# Side-chain replacements in a minibinder for an Alteromonadaceae response regulatory domain

The starting design is an 80-residue minibinder that rests its second helix, third helix and the loop between them against a response regulatory domain-containing protein from Alteromonadaceae. Every structure and outcome here is computed, and nothing rests on measurement.

Target: MGFNVLICDDSSLARKMARNNLPDGFADTVYEVSNGMDALEVLAHHTIDLVLLDLTMPVLDGLSVLSEIKCRQIEVFVIVISGDIQPLMQEKVMSLGALSFIEKPIKREALKTILCRFGFILPDTYQTAMAV

Starting binder: PAAEELRRIFEEAVEEVRREVLAKGEATEEELARIEAEAREMLEASIYAGIISVEDYQSPERAREIFQGFFRMLIRKALQ

Computed backbone of the complex, before any changes:
Amino acid sequence: MGFNVLICDDSSLARKMARNNLPDGFADTVYEVSNGMDALEVLAHHTIDLVLLDLTMPVLDGLSVLSEIKCRQIEVFVIVISGDIQPLMQEKVMSLGALSFIEKPIKREALKTILCRFGFILPDTYQTAMAV
Amino acid sequence: PAAEELRRIFEEAVEEVRREVLAKGEATEEELARIEAEAREMLEASIYAGIISVEDYQSPERAREIFQGFFRMLIRKALQ
Repeated sequence: MGFNVLICDDSSLARKMARNNLPDGFADTVYEVSNGMDALEVLAHHTIDLVLLDLTMPVLDGLSVLSEIKCRQIEVFVIVISGDIQPLMQEKVMSLGALSFIEKPIKREALKTILCRFGFILPDTYQTAMAV
Repeated sequence: PAAEELRRIFEEAVEEVRREVLAKGEATEEELARIEAEAREMLEASIYAGIISVEDYQSPERAREIFQGFFRMLIRKALQ
């Protein structure tokens, strides 16, 4: 089973890193946008399962996108990816309904761990134990 | 005991969604049972791997919301 993923970051390098760090076979479709208004446009017209969301974007920032998702009651999971590691910022994004928060730069194992934790993929240790 | 609390929250969450979906006629009991079993396996796998705790969900109420959202997502994908 694959997922529809939206990557929202104004940096093309950051979007490429995020895309490359998705587990193999995880995504059926990957949408990429460089600002919050385009993110909301994609969410309005496509079924998205998971958003990887940067907070610092032009036109409409990531906190505003989170607020709109909550206000519009859009059924989607959001993982925030940010260089701002202040506890108050983390509390704010979680209070707005983010599933989790990842510090930049994105690392493959950190993303994989969150995906395993919340049930998007099976942990390798579980599959190995069940095979034996 | 934390694992048992997560399992309880999970079962309550999926039962509410199951009831809503059946009332709307959006899926059969057989289809929902299969999807529910898939969702339960994902929870059990995370518990087995030791990578999940109640704290990861912030609160029991948030955990319920996440489990419901996840189950609704699986239903949507299975019935497409």

Binder helix 2 lies along target residues 116 to 129, the loop covers target R117 and F118, and helix 3 reaches target F3, D49 and F77. Each step makes two replacements in the running best, so neither can be judged entirely alone.

## Step 1: E to M at position 44, R to V at position 62

Binder E44 has no steady target contact, while R62 hydrogen-bonds to the backbone of target G97. How do two hydrophobic replacements fare?

The design underperforms badly in silico. Neither new residue keeps a steady contact, and losing the arginine's reach to the target backbone is a plausible cause.

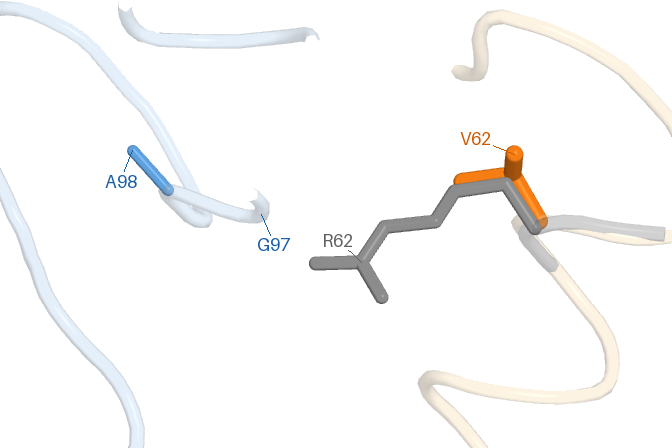
R to V at position 62 near target G97 and A98, with the old side chain gray, the new one orange and the target blue. Only one of the repeated predictions is pictured each time, with dashes for its possible hydrogen bonds; the discussion ignores those that don't recur across predictions.

## Step 2: A to T at position 49, I to W at position 51

Binder A49 touches target P123; I51 lies against target C116 and R117, its backbone hydrogen-bonded to R117. What do larger side chains do here?

They bring a predicted loss. Binder T49 keeps P123, but W51 trades C116 for F118 and loses the hydrogen bond. The bulky ring may unseat the loop.

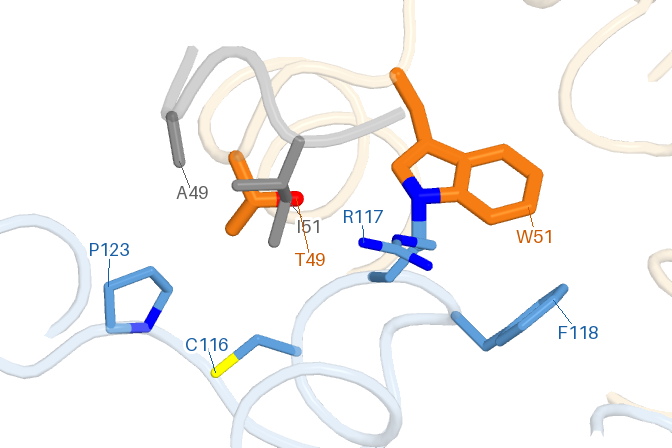
I to W at position 51 and A to T at position 49 beside target C116, R117, F118 and P123, with the old binder overlaid on the new pose.

## Step 3: I to W at position 52, Q to M at position 58

In the binder's loop, I52 touches target R117 and Q58 touches target M94. How does the model judge this pair?

Binding becomes far less likely. Binder W52 gains a hydrogen bond to R117's backbone and both new residues meet F118, but the M94 contact goes and binder M42 loses most of its partners. The loop's new contacts may come at helix 2's expense.

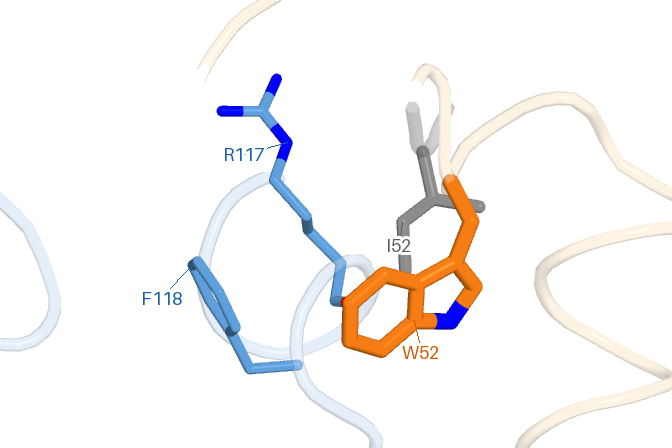
I to W at position 52, with target R117 and F118.

## Step 4: E to Q at position 41, R to K at position 76

Binder E41 rests on target Y126, and R76 touches target T47 and forms a salt bridge with D49. Do close chemical relatives behave differently?

The design is predicted to bind worse. Binder Q41 keeps Y126, but K76 only grazes T47 and E75. Lysine keeps the charge yet loses the bridge, perhaps for want of arginine's longer, forked tip.

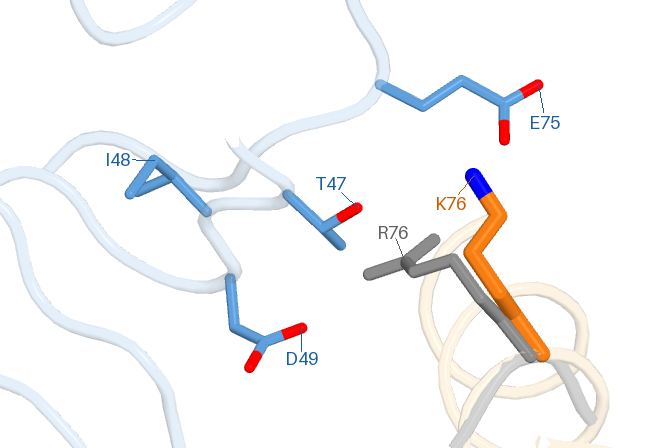
R to K at position 76, with target T47, D49 and E75.

## Step 5: M to Y at position 42, Y to R at position 48

Binder M42 spans target G119 through L122, and Y48 touches target Y126 and A129. What follows from adding one ring and removing another?

A large predicted loss follows. Binder Y42 keeps only G119 and L122, and R48 only Y126. A rigid ring may follow the target's loop less well than flexible methionine.

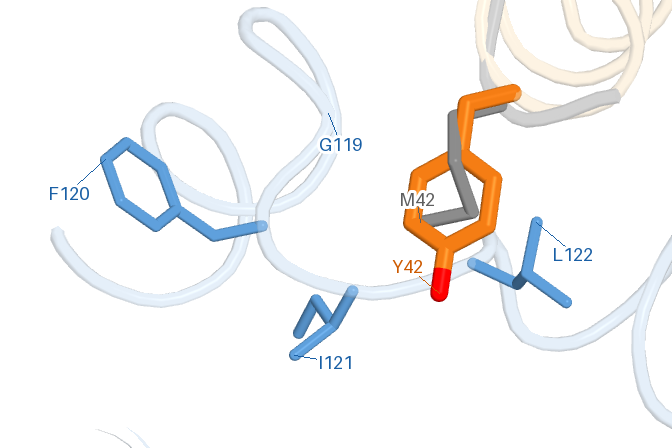
M to Y at position 42, with target G119 through L122.

## Step 6: D to N at position 56, I to T at position 66

Binder D56 forms a salt bridge with target R117, and I66 touches target L99. What happens with a neutral amide and a small polar side chain?

Predicted binding is about unchanged, and the running best stays. Binder N56 still touches R117 without the bridge, and T66 only brushes F77 and L99. Neither original interaction seems essential.

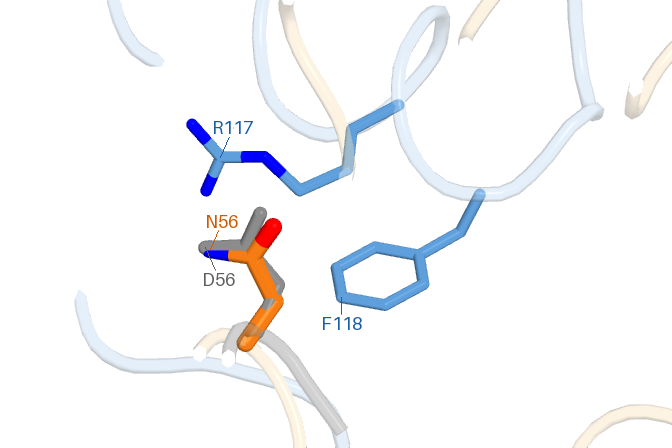
D to N at position 56, with target R117 and F118.

## Step 7: Y to L at position 48, M to E at position 73

Binder Y48 meets target Y126 and A129, while M73 sits among target F3, D49, F77 and F120. How are leucine and an acid received?

The design is far less likely to bind, by the model, which cannot place it with confidence. With no reliable contacts to read, one can only infer that glutamate suits neither the phenylalanines nor the like-charged D49.

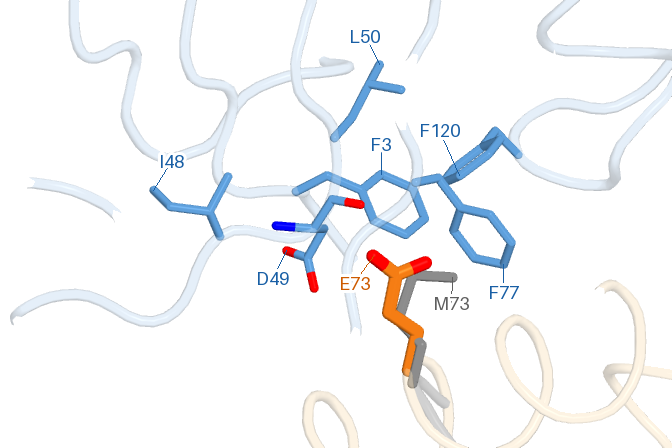
M to E at position 73, with target F3, D49, F77 and F120.

## Step 8: E to S at position 38, A to I at position 45

Binder E38 grazes target M1, and A45 touches target P123 and Y126. What comes of shrinking one and enlarging the other?

The result underperforms in silico. Binder S38 has no steady contact. I45 adds target L122, but its neighbour E41 loses Y126 and M42 loses F120 and I121, suggesting that the bulk shifts helix 2.

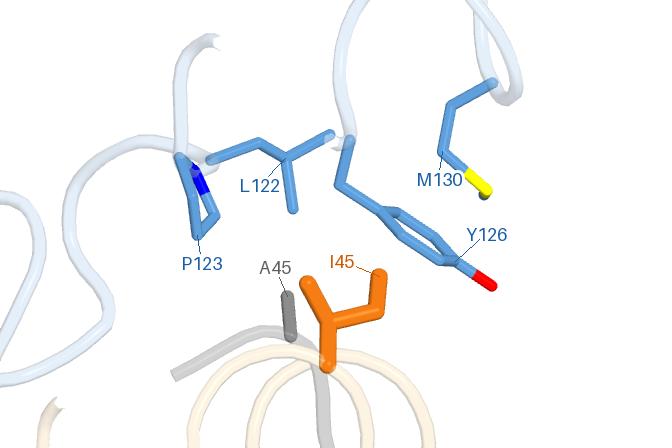
A to I at position 45, with target L122, P123 and Y126.

## Step 9: Y to F at position 57, I to V at position 66

Binder Y57 lies against target F118, and I66 against target L99. What is the effect of trimming a hydroxyl and a methyl group?

The design outperforms in silico and becomes the running best, carrying both replacements forward. Both residues keep their partners, and binder S46 now packs against target R117, although M42 loses F120 and I121. These contacts do not clearly explain the gain.

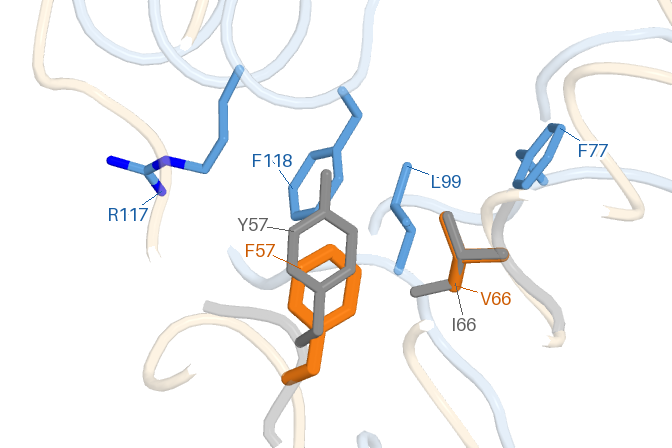
Y to F at position 57 and I to V at position 66, with target F77, L99, R117 and F118.

## Step 10: A to V at position 45, A to T at position 49

Both binder alanines touch target P123, and A45 also meets Y126. How do branched side chains fare?

The design is predicted to bind much worse. Binder V45 adds L122 and T49 adds Y126, but E41 and S46 lose their packing against Y126 and R117. Small side chains probably let this helix lie close.

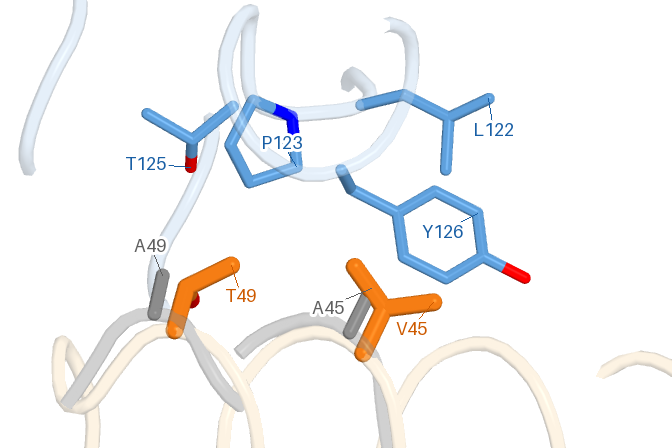
A to V at position 45 and A to T at position 49, with target L122, P123 and Y126.

## Step 11: M to F at position 42, I to V at position 51

Binder M42 now touches target G119 and L122; I51 still meets C116 and R117. What do a ring and a shorter branch offer?

The outcome is a predicted loss. Binder F42 adds I121 and V51 keeps isoleucine's contacts, while S46 stops packing against R117. The contacts leave the cause unclear.

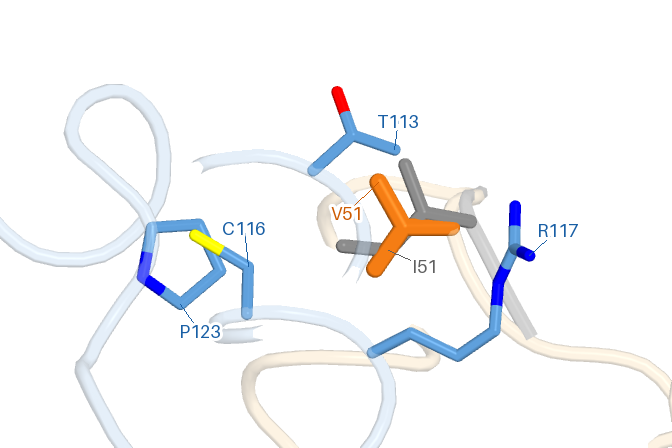
I to V at position 51, with target C116, R117 and P123.

## Step 12: I to L at position 51, G to S at position 69

Binder I51 meets target C116 and R117, and G69 hardly reaches target F77. What changes with a shifted branch and an added hydroxyl?

The design is predicted to bind better, so both replacements join the running best. Binder L51 keeps the old contacts and adds P123. S69 hydrogen-bonds to target E75 and packs against F77, as binder F70 now does too. Either replacement may help by filling space without crowding it.

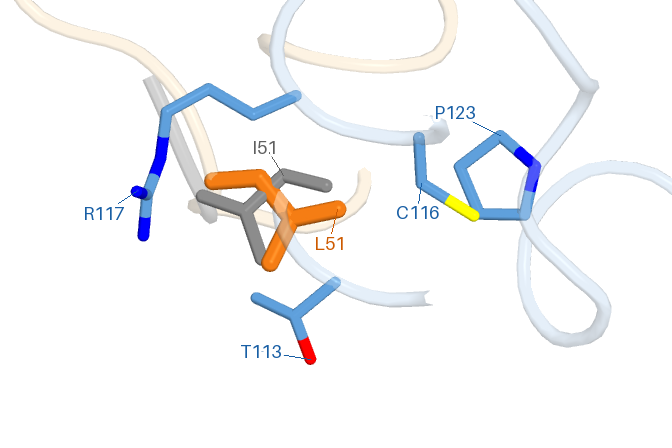
I to L at position 51, with target C116, R117 and P123.

## Step 13: A to M at position 45, M to F at position 73

Binder A45 now touches only target Y126, and M73 sits among target F3, D49, F77 and F120. How do larger hydrophobic residues compare?

They underperform by a wide margin in silico. Binder F73 keeps the same partners and M45 adds L122, but E41, S46 and K77 each lose packing. Either replacement may crowd its neighbours off the target.

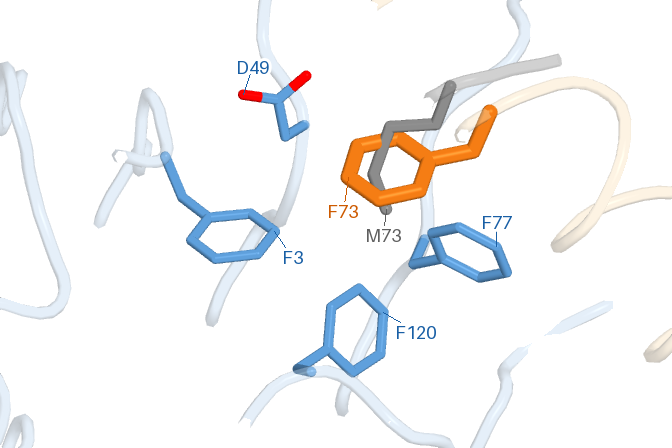
M to F at position 73, with target F3, D49, F77 and F120.

## Step 14: L to F at position 51, F to Y at position 57

Binder L51 touches target C116, R117 and P123, and F57 touches F118. What happens when one gains a ring and the other regains its hydroxyl?

The predicted loss is large. Binder Y57 keeps F118, but F51 touches only R117 and loses the backbone hydrogen bond, suggesting a poorly seated loop.

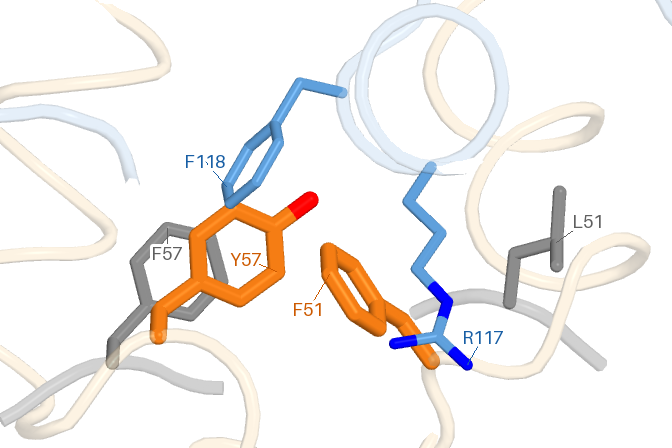
L to F at position 51 and F to Y at position 57 beside target R117 and F118, with the old binder overlaid on the new pose.

## Step 15: A to W at position 49, M to K at position 73

Binder A49 touches target P123, and M73 lies between the target's phenylalanines and D49. How do a large ring and a positive charge fare?

By the model, binding is much less likely. Binder W49 finds no steady contact, and K73 forms a salt bridge with D49 but loses F3 and F120. The bridge probably cannot make up for the lost hydrophobic packing.

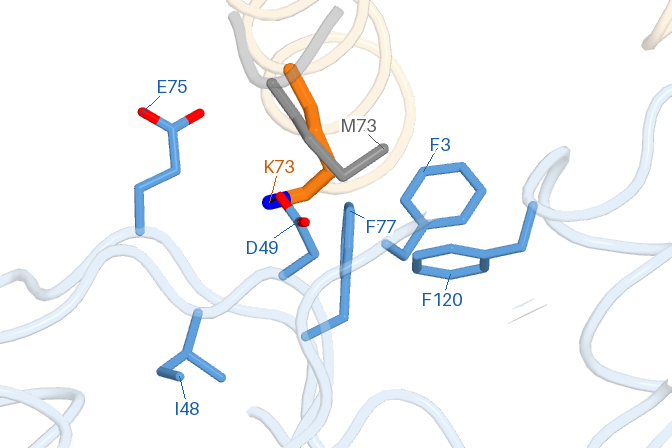
M to K at position 73, with target F3, D49, F77 and F120.

## Step 16: M to F at position 42, L to Y at position 51

Binder M42 meets target G119 and L122, and L51 meets C116, R117 and P123. What do aromatic residues do at both sites?

The design underperforms in silico. Binder F42 adds I121 and Y51 adds T113, while E41 loses a hydrogen bond to target Y126 and F70 leaves target F77. Accommodating the rings may disturb the wider interface.

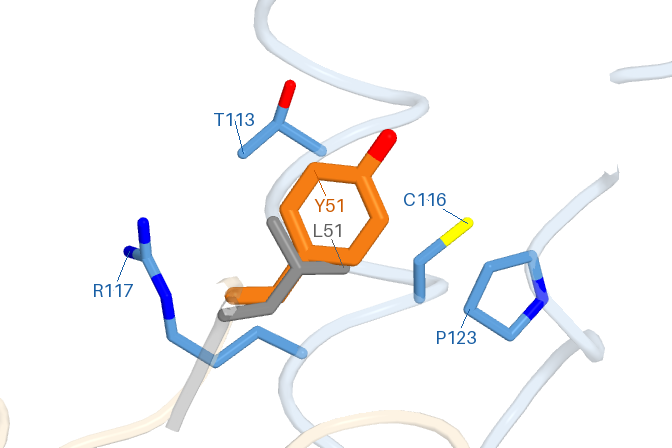
L to Y at position 51, with target T113, C116, R117 and P123.

## Step 17: M to Y at position 42, S to T at position 69

Binder M42 touches target G119 and L122, and S69 hydrogen-bonds to target E75. How does the model rate tyrosine and threonine here?

It predicts worse binding. Binder Y42 keeps methionine's partners, and T69 touches F77 but loses the hydrogen bond, perhaps because its methyl group turns the hydroxyl away.

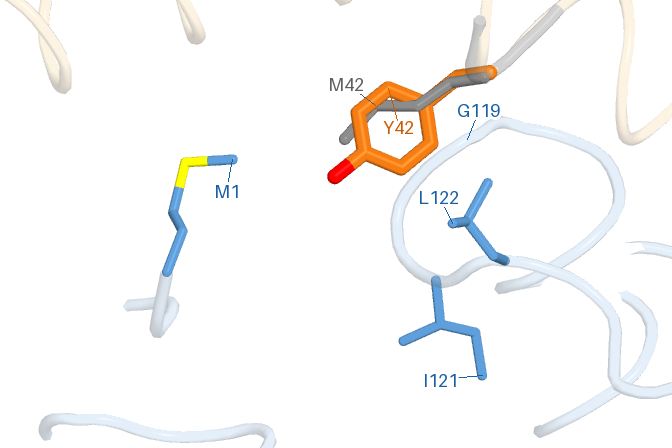
M to Y at position 42, with target G119, I121 and L122.

## Step 18: L to Q at position 51, Q to I at position 58

Binder L51 packs against target C116, R117 and P123, and Q58 against M94. What if polar and hydrophobic character trade places?

Predicted binding falls sharply. Binder Q51 keeps R117 and the backbone hydrogen bond but loses C116 and P123, which probably favor a nonpolar partner. I58 only skims M94.

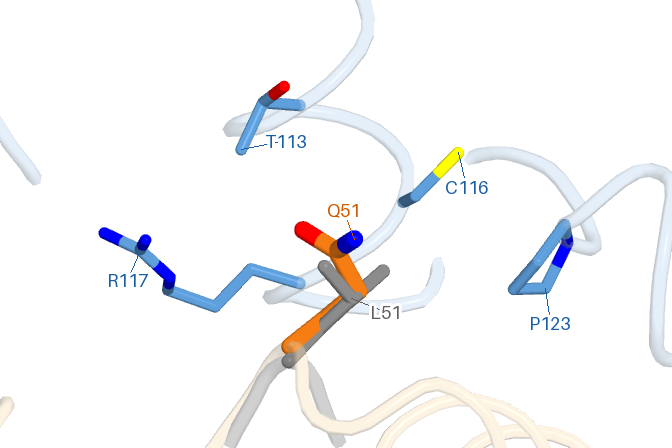
L to Q at position 51, with target C116, R117 and P123.

## Step 19: L to F at position 51, R to Y at position 62

Binder L51 meets target C116, R117 and P123, and R62 hydrogen-bonds to the backbone of target G97. What is the effect of these two rings?

The design is predicted to bind far worse. Binder F51 keeps leucine's contacts and adds T113, while Y62 leaves G97 and bonds to A98's backbone. As in step 1, losing the G97 contact may contribute.

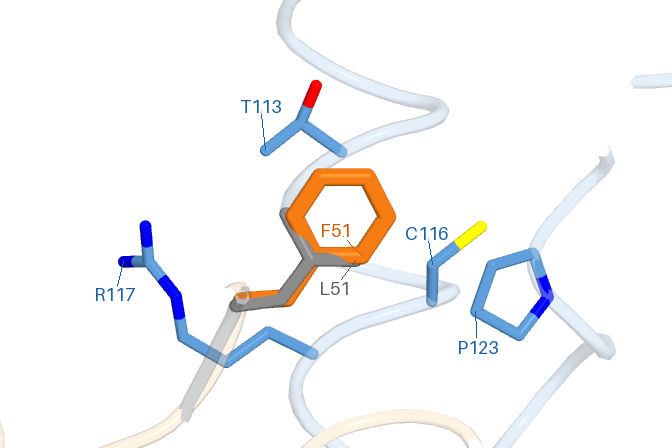
L to F at position 51, with target T113, C116, R117 and P123.

## The overall best design

The design from step 12 outperforms the start in silico, with a confidently predicted interface. It carries I to L at position 51, Y to F at position 57, I to V at position 66 and G to S at position 69.

Final binder: PAAEELRRIFEEAVEEVRREVLAKGEATEEELARIEAEAREMLEASIYAGLISVEDFQSPERAREVFQSFFRMLIRKALQ

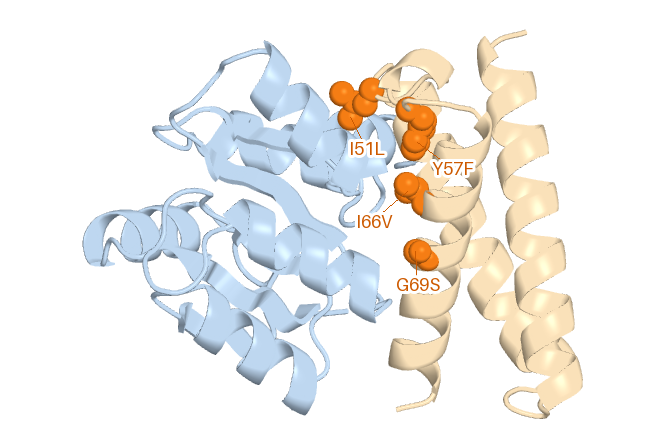
The whole final complex, with the target pale blue, the binder pale orange and the side chains that differ from the start as orange spheres.

## What this target wants from a binder

Because replacements come in pairs, these preferences are inferences. On helix 2, the predictions favor flexible methionine at position 42, alanines at 45 and 49, and tyrosine at 48 against target Y126. In the loop, they favor leucine at 51 against target C116, R117 and P123, isoleucine at 52, phenylalanine at 57 against F118, and glutamine at 58 by M94. The charge at 56 appears dispensable.

On helix 3, they favor arginine at 62 for target G97, valine at 66 for L99, serine at 69 for E75, methionine at 73 among the phenylalanines, and arginine at 76 for D49. Binder K77 also bridges to D49 but is never varied.

The predictions disfavor rings at 42 and 51, a polar amide at 51, added bulk at 45 and 49, and a charge or ring at 73. Larger side chains often touch more of this target while their neighbours lose contact, so the model tends to favor a close fit over extra size.